Mutating a minibinder against a plant glutathione S-transferase

The site on this flowering-plant glutathione S-transferase poses a mixed chemical problem. Its largely helical surface sets aromatic and aliphatic side chains beside serines, lysines and exposed backbone, so a binder has to cover nonpolar patches while giving the neighboring polar groups partners to replace water.

Target sequence: MIGAIRAMNSGLSVDNYCSVVTVGRKTWATKGEELEAAKMEFIETYKILEGELGDKPYFGGENFGYLDVALIPFYSWFYAYEIFGNFNIETQCPKIVAWAKRCMKRASVSKSLADFHKVHEYALKLRKKHGID

Starting minibinder, 71 residues: MSKREKYEQRVVRFPAKWQLHVVADSLEEIEKRLEGFGQLFKEGLGMSDEDAEKLLARIEEEFLAEIEADQ

Predicted starting complex, target first:
């Protein structure tokens, strides 16, 4: 019945998805040396994802699929991550940014993603709430 | 139940708890994002209109609950 979801390919495990969540959180939720370490871990995690993407237009292959749906929401945070970590994600992970921009050409994606500037403002509120700033 | 069957159930349930991010300061913006999620689920997951609508209703309910909890 939900065989397509159960047959999700082995290129991205539950642990890899958890790593994406964790490094994103660390990038806005830390400072100083801890933030520098989180930035390096972020880059490593997304370079692994670039390997899984390969030459495919989407993680689902020729068609936008399950993994693309699961991963594309994090693109709305990239603006905030770059500001907090003082780095450029496109320079470090050009295939990921190209993939994200490709996804954004789809109305379904552009309508669903939060505004990048509002995400940054929200992340500033979270940092204040958690005593980081 | 085998380890494989338990793992498969976990994977299905983990994807169902995806982080969907709604950062909005107007009802119009919230409605736009929910419409986008519905289209995203149909395009990327192959959901029927009915199943996508059920999932959207649950997402909206959870979003409103989180807003109230933050107050």
């Amino acid at each position: 019945m939900i065989g397509a979801i159960r047959a999700m390919n082995s290129g991205l495990s539950v642990d890899n998805y958890c790593s994406v969540v964790t490094v994103g959180r660390k990038t806005w939720a830390t400072k100083g040396e801890e933030l520098e370490a989180a930035k390096m871990e972020f880059i490593e995690t997304y370079k692994i994802l670039e390997g899984e993407l390969g030459d495919k237009p989407y993680f689902g292959g020729e068609n936008f699929g399950y993994l693309d749906v699961a991963l594309i929401p994090f693109y709305s945070w990239f603006y905030a991550y770059e500001i907090f970590g003082n780095f450029n994600i496109e320079t470090q992970c050009p295939k990921i940014v190209a993939w994200a921009k490709r996804c954004m050409k789809r109305a379904s994606v552009s309508k669903s993603l939060a505004d990048f500037h509002k995400v940054h403002e929200y992340a500033l509120k979270l940092r204040k709430k958690h005593g980081i700033d | 139940m085998s380890k494989r069957e338990k793992y498969e159930q976990r994977v299905v349930r983990f994807p169902a708890k995806w982080q969907l991010h709604v950062v909005a300061d107007s009802l119009e913006e919230i409605e736009k994002r929910l419409e986008g999620f519905g289209q995203l689920f149909k395009e990327g997951l192959g959901m029927s209109d009915e199943d996508a609508e059920k999932l959207l209703a649950r997402i909206e309910e959870e979003f409103l609950a989180e807003i109230e909890a933050d107050q």

All structures and binding effects described here are computed, and none has been measured. Each candidate is made from and compared with the parent, the best design so far. Mutations are always in the binder, and target residues are identified as such.

Candidate 1. With Leu40 to Ser in place, predicted binding falls sharply. Leu40, in the second helix, rests against target Phe64, Val69, Ser108 and Val109, and the mutant has no reliable bound structure. A hydroxyl is probably a poor match for this mostly nonpolar patch.

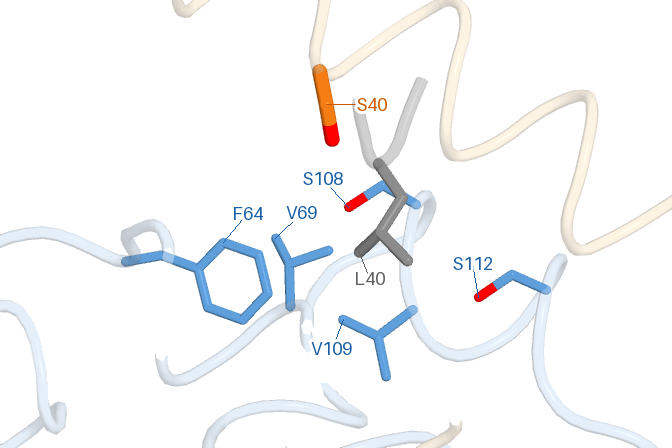
Leu40 to Ser near target Phe64, Val69 and Val109, with the old side chain gray, the new one orange and target residues blue. These views use one predicted model apiece and draw its polar contacts as dashes; some don't hold up in repeat predictions, and the text doesn't count them.

Candidate 2. If Tyr7 to Met, Trp18 to Val and Asp25 to Trp go ahead, the parent is expected to remain by far the better binder. In the first helix, Tyr7 has no lasting contact and Trp18 only grazes target Tyr17, while Asp25, in the following loop, forms a salt bridge with target Lys118. Tryptophan cannot replace that charge, but with three mutations and no dependable model, the cause stays open.

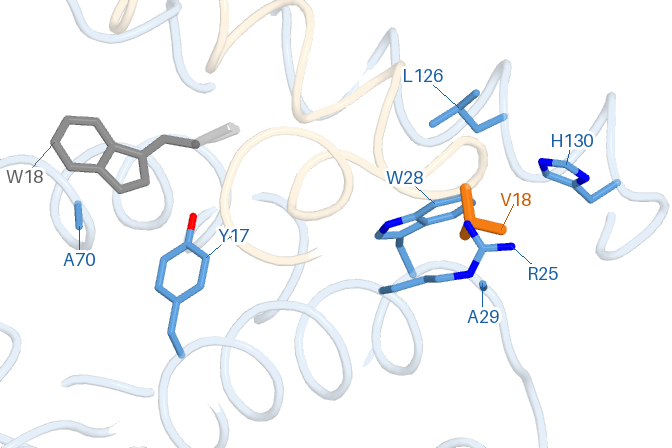
Trp18 to Val near target Tyr17, Trp28 and Ala70.

Candidate 3. The binder is changed by Leu40 to Phe. What follows for predicted binding is severe impairment. No convincing complex forms to replace leucine's fit against target Phe64, Val69 and Val109. Hydrophobicity alone seems insufficient, and a rigid ring may be too bulky here.

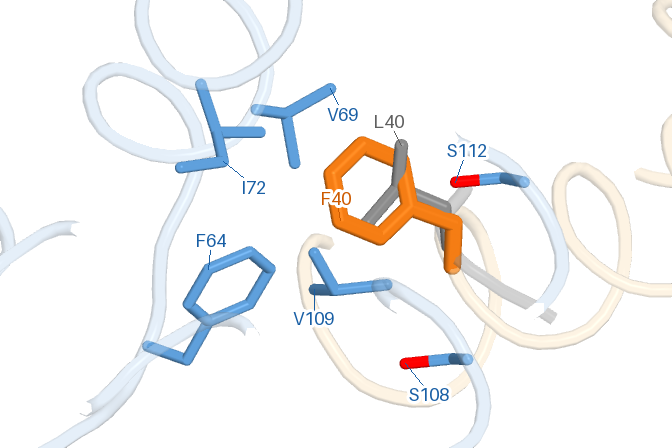
Leu40 to Phe among target Phe64, Val69, Ile72 and Val109.

Candidate 4. Following Glu8 to Gln, Ile30 to Val and Glu61 to Arg, one in each helix, the modelled complex is more stable. None of the old residues holds a steady contact, and of the new ones only Gln8 brushes the target, at Glu121 and Lys125. Elsewhere, binder Phe14, Trp18 and His21 gain packing on target Met1, Met8 and Pro73, respectively. The benefit may be indirect and cannot be assigned to one mutation. All three carry forward into the new parent.

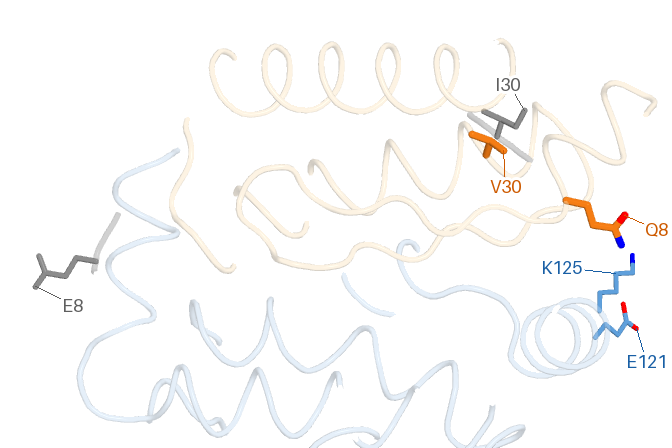
Glu8 to Gln and Ile30 to Val, with target Glu121 and Lys125.

Candidate 5. With Phe14 to Leu in place, predicted binding stays about level. This first-helix position trades packing on target Met1 for glancing contact with target Ile2 and Ile5, while binder Lys17 picks up target Cys18. The ring appears dispensable, but the parent is kept.

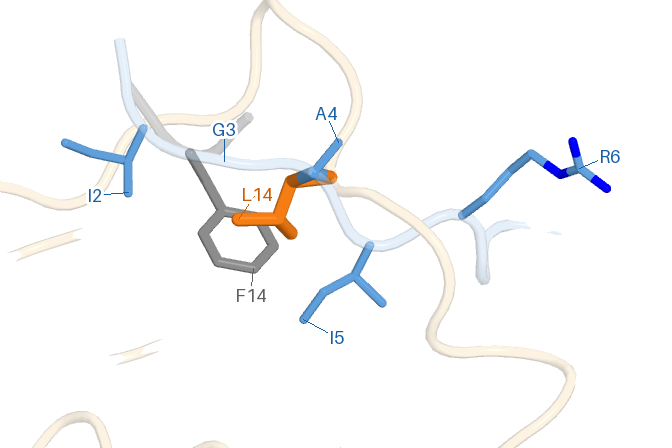
Phe14 to Leu beside target Ile2 and Ile5.

Candidate 6. If Gln19 to Leu, Glu29 to Val and Gly36 to Asn go ahead, the parent is predicted to bind far better than the candidate. The backbone of first-helix Gln19 hydrogen-bonds to target Tyr17. In the second helix, Glu29 pairs with target Lys118 and the Gly36 backbone bonds to target Ser112. The mutant's placement is uncertain, and either lost charge or crowding at the glycine could contribute.

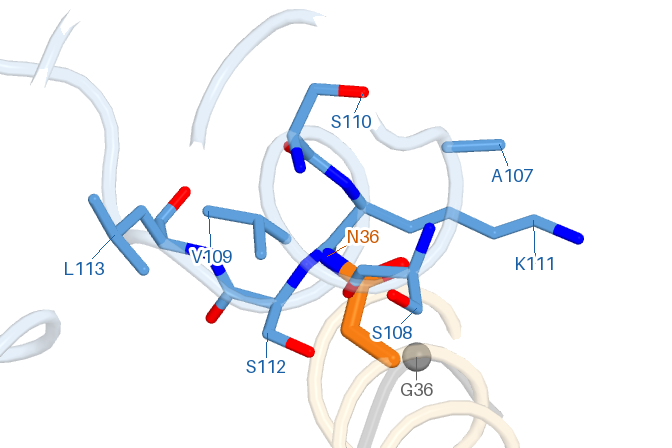
Gly36 to Asn near target Ser108, Lys111 and Ser112.

Candidate 7. The binder is changed by Gln9 to Met, Asp25 to Gln and Arg33 to Met. The computed result is impaired binding. Gln9 lies against target Tyr122, Asp25 pairs with target Lys118, and second-helix Arg33 hydrogen-bonds to the backbone of target Lys111 and Leu113. No trustworthy complex emerges. Removing both charged groups is a plausible cause, though neither is tested alone here.

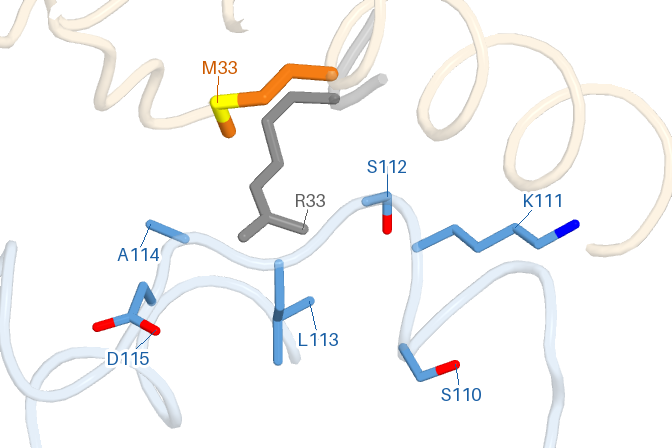
Arg33 to Met beside target Lys111, Ser112 and Leu113.

Candidate 8. Following Lys3 to Ser, the modelled complex is about equally stable. Neither residue, near the start of the first helix, engages the target. Binder Phe14 and Trp18 lose their packing on target Met1 and Met8, which suggests those contacts count for little. Lys3 stays.

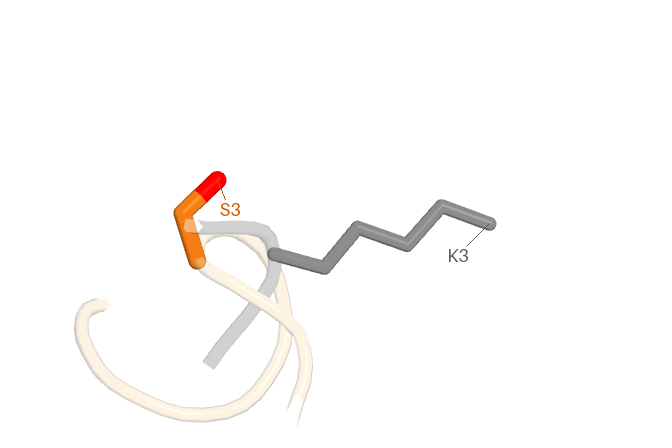
Lys3 to Ser, with no target residue close enough to draw.

Candidate 9. With Gln9 to Met, Gly36 to Leu and Glu43 to Asp in place, predicted binding falls. Besides the Gln9 and Gly36 contacts with target Tyr122 and Ser112, this set disturbs second-helix Glu43, which forms a salt bridge with target Arg106 and a hydrogen bond with target Ser108. Aspartate may be too short to reach both, and leucine may crowd the helix, but the model is too uncertain to tell.

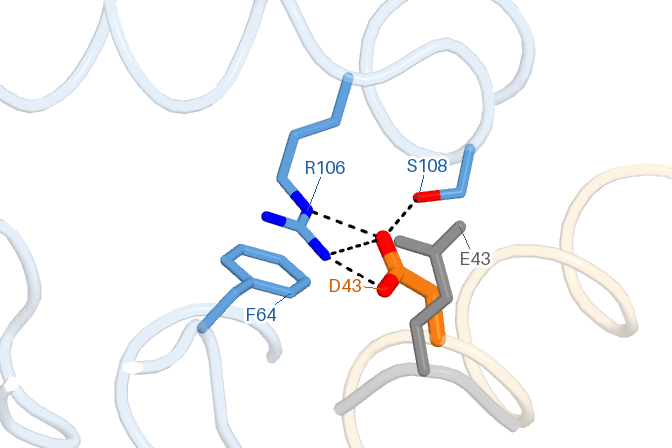
Glu43 to Asp near target Phe64, Arg106 and Ser108.

Candidate 10. If Arg10 to Pro, Val11 to Glu and Gln19 to Trp go ahead, the parent is expected to be the better binder. Positions 10 and 11 lose touch with target Tyr122. Trp19 gives up the backbone bond to target Tyr17 and settles against target Ile72, Pro73, Ser112 and Leu113 as the binder shifts. The new packing does not compensate, perhaps because proline distorts the first helix.

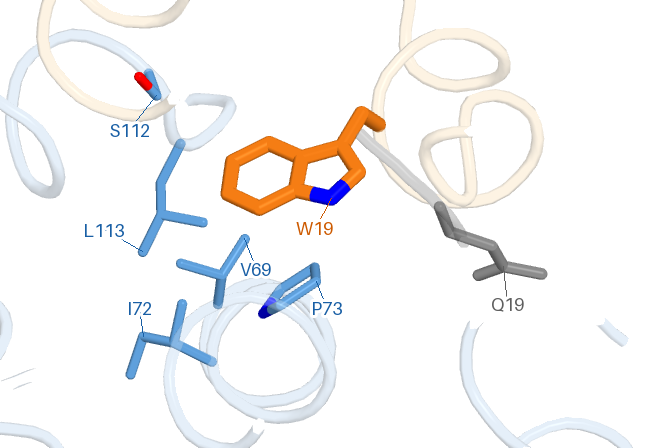
Gln19 to Trp among target Ile72, Pro73, Ser112 and Leu113.

Candidate 11. The binder is changed by Arg33 to Tyr. What follows for predicted binding is impairment. Tyrosine lies against target Ser112 and Ala114 but loses arginine's hydrogen bonds to the backbone of target Lys111 and Leu113, and the binder moves. This single mutation suggests that the exposed carbonyls need a long, flexible hydrogen-bond donor.

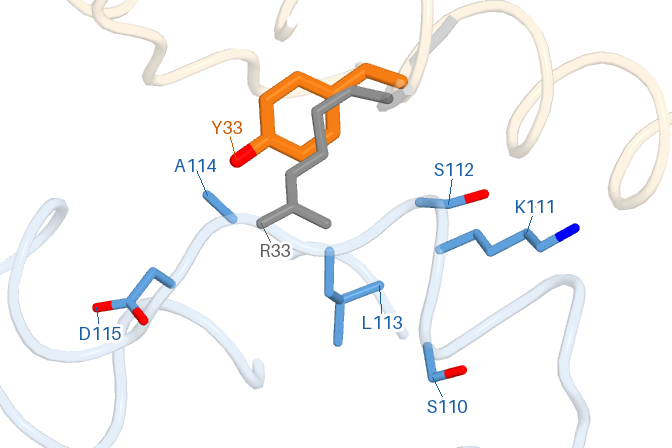
Arg33 to Tyr beside target Lys111, Ser112, Leu113 and Ala114.

Candidate 12. Following Gly36 to Ser, Glu43 to Val and Leu55 to Ile, the modelled complex is much less stable. No bound arrangement is well supported. Valine cannot pair with target Arg106, serine adds bulk where the binder backbone meets target Ser112, and third-helix Leu55, which touches target Met1, changes shape. Their separate effects are unresolved.

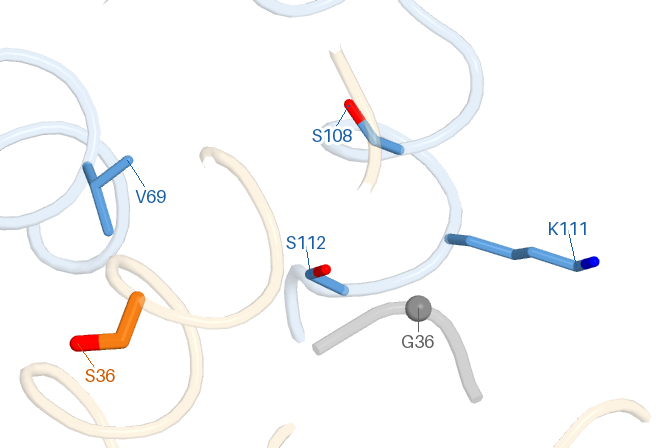
Gly36 to Ser near target Val69, Ser108 and Ser112.

Candidate 13. With Ala24 to His in place, predicted binding rises sharply. Ala24, in the loop after the first helix, has no steady contact, and histidine only skims target Tyr122, too little to explain the gain. The binder, however, repositions: Gln8 meets target Tyr66, Val11 packs and bonds to target Tyr17, and Trp18 leaves target Met8 and Ala70. Gln19 exchanges target Tyr17 for hydrogen bonds to target Ser76 and the backbone of target Pro73 and Ala114. The loop mutation probably works by reseating the first helix, and it joins the parent.

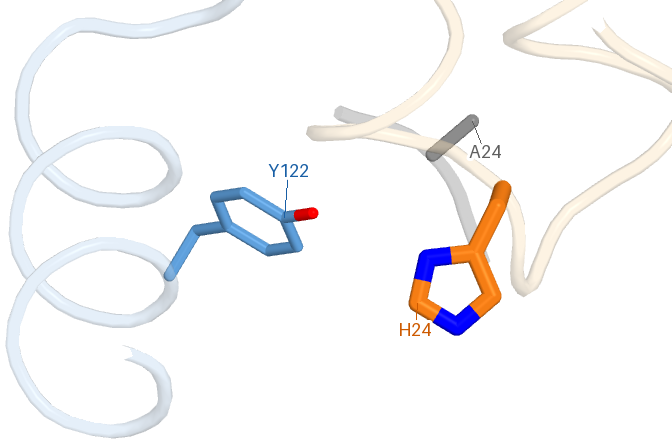
Ala24 to His beside target Tyr122.

Candidate 14. If Gln19 to Leu, Arg33 to Met and Phe37 to Pro go ahead, the parent is predicted to remain much the stronger binder. Leucine and methionine cannot supply the side-chain hydrogen bonds of Gln19 and Arg33. Proline removes a ring lying on target Pro73 and Ser112 and may kink the second helix. Any of these could explain why no credible complex is found.

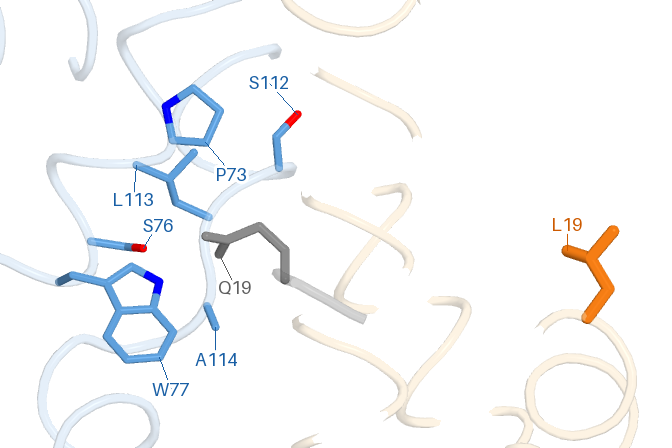
Gln19 to Leu near target Pro73, Ser76 and Ala114.

Candidate 15. The binder is changed by Lys3 to Arg, Gln19 to Ser and Val23 to Ala. The expected consequence is weaker binding. Position 3 remains out of contact, and position 23 loses its faint touch on target Ala114 and Lys118. Ser19 bonds only to the backbone of target Ser112, so it is probably too short to reproduce glutamine's network. A regained salt bridge between binder Glu29 and target Lys118 does not make up the difference.

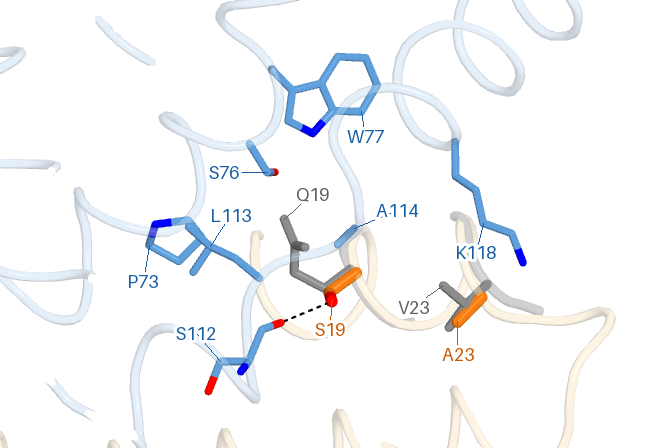
Gln19 to Ser and Val23 to Ala, with target Pro73, Ser76, Ser112 and Lys118.

Candidate 16. Following Leu40 to Ala, the modelled complex is about equally stable. Alanine only lightly meets target Phe64, Val69, Ser108 and Ser112. Binder Lys32 and Arg33 gain packing on target Lys111 and Ala114, while binder Asp25 loses its salt bridge. In this parent, at least, the patch seems to tolerate a small nonpolar group. Leu40 is retained.

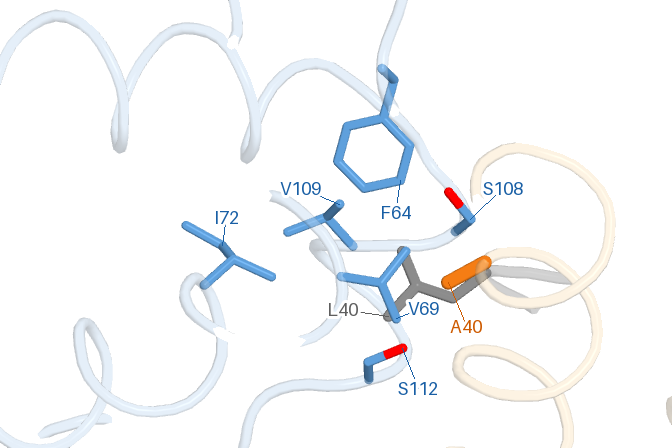
Leu40 to Ala among target Phe64, Val69, Ser108 and Ser112.

Candidate 17. With Gln19 to Val, Lys32 to Arg and Leu40 to Trp in place, predicted binding falls steeply. The binder shifts, Val19 trades its hydrogen bonds for packing on target Tyr66, Arg32 loses lysine's light touch on target Lys111, and Trp40 finds no stable contact. Excess bulk at position 40 would agree with the phenylalanine result, although the loss of Gln19 may matter as much.

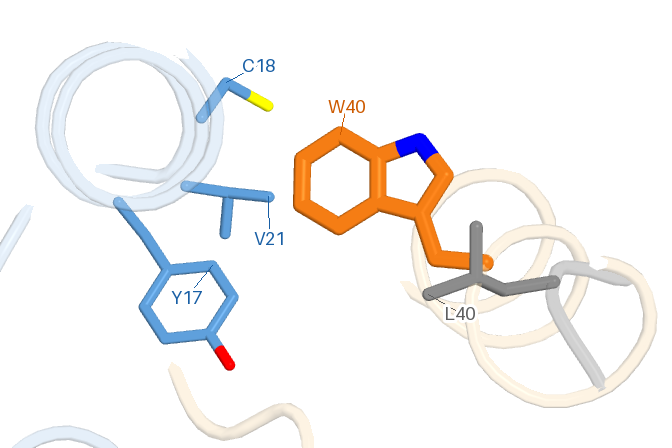
Leu40 to Trp, with target Tyr17, Cys18 and Val21.

The best design overall is candidate 13, which carries Glu8 to Gln, Ala24 to His, Ile30 to Val and Glu61 to Arg. It is predicted to bind far better than the starting design, through a confidently modelled interface.

Final sequence: MSKREKYQQRVVRFPAKWQLHVVHDSLEEVEKRLEGFGQLFKEGLGMSDEDAEKLLARIEREFLAEIEADQ

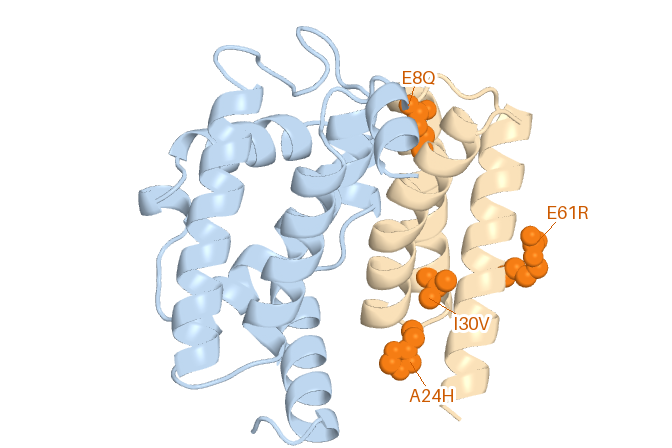
The final complex, with the target pale blue, the binder pale orange and the side chains that differ from the start as orange spheres.

The predictions favor two helices that combine nonpolar packing with well-placed hydrogen bonds. Binder Val11, Val12, Leu40, Phe41 and Leu45 cover the region around target Tyr66 and Val69, Pro15 and Phe37 meet target Pro73, and Trp18 and Val22 meet target Tyr122. Position 40 suits leucine, or alanine in the final setting, whereas serine and aromatic rings fare badly. Position 33 favors arginine, reaching the target backbone at Lys111, and position 24 favors histidine over alanine, apparently for its effect on the whole pose.

Evidence from combined mutations, which is less certain, supports glutamine at 19 for its hydrogen bonds, glycine at 36 for close approach to target Ser112, and glutamate at 43 opposite target Arg106. Positions 3 and 14 appear more forgiving. The predictions argue against putting proline into the contacting helices, adding bulk where they sit close, and trading polar anchors for hydrophobic surface.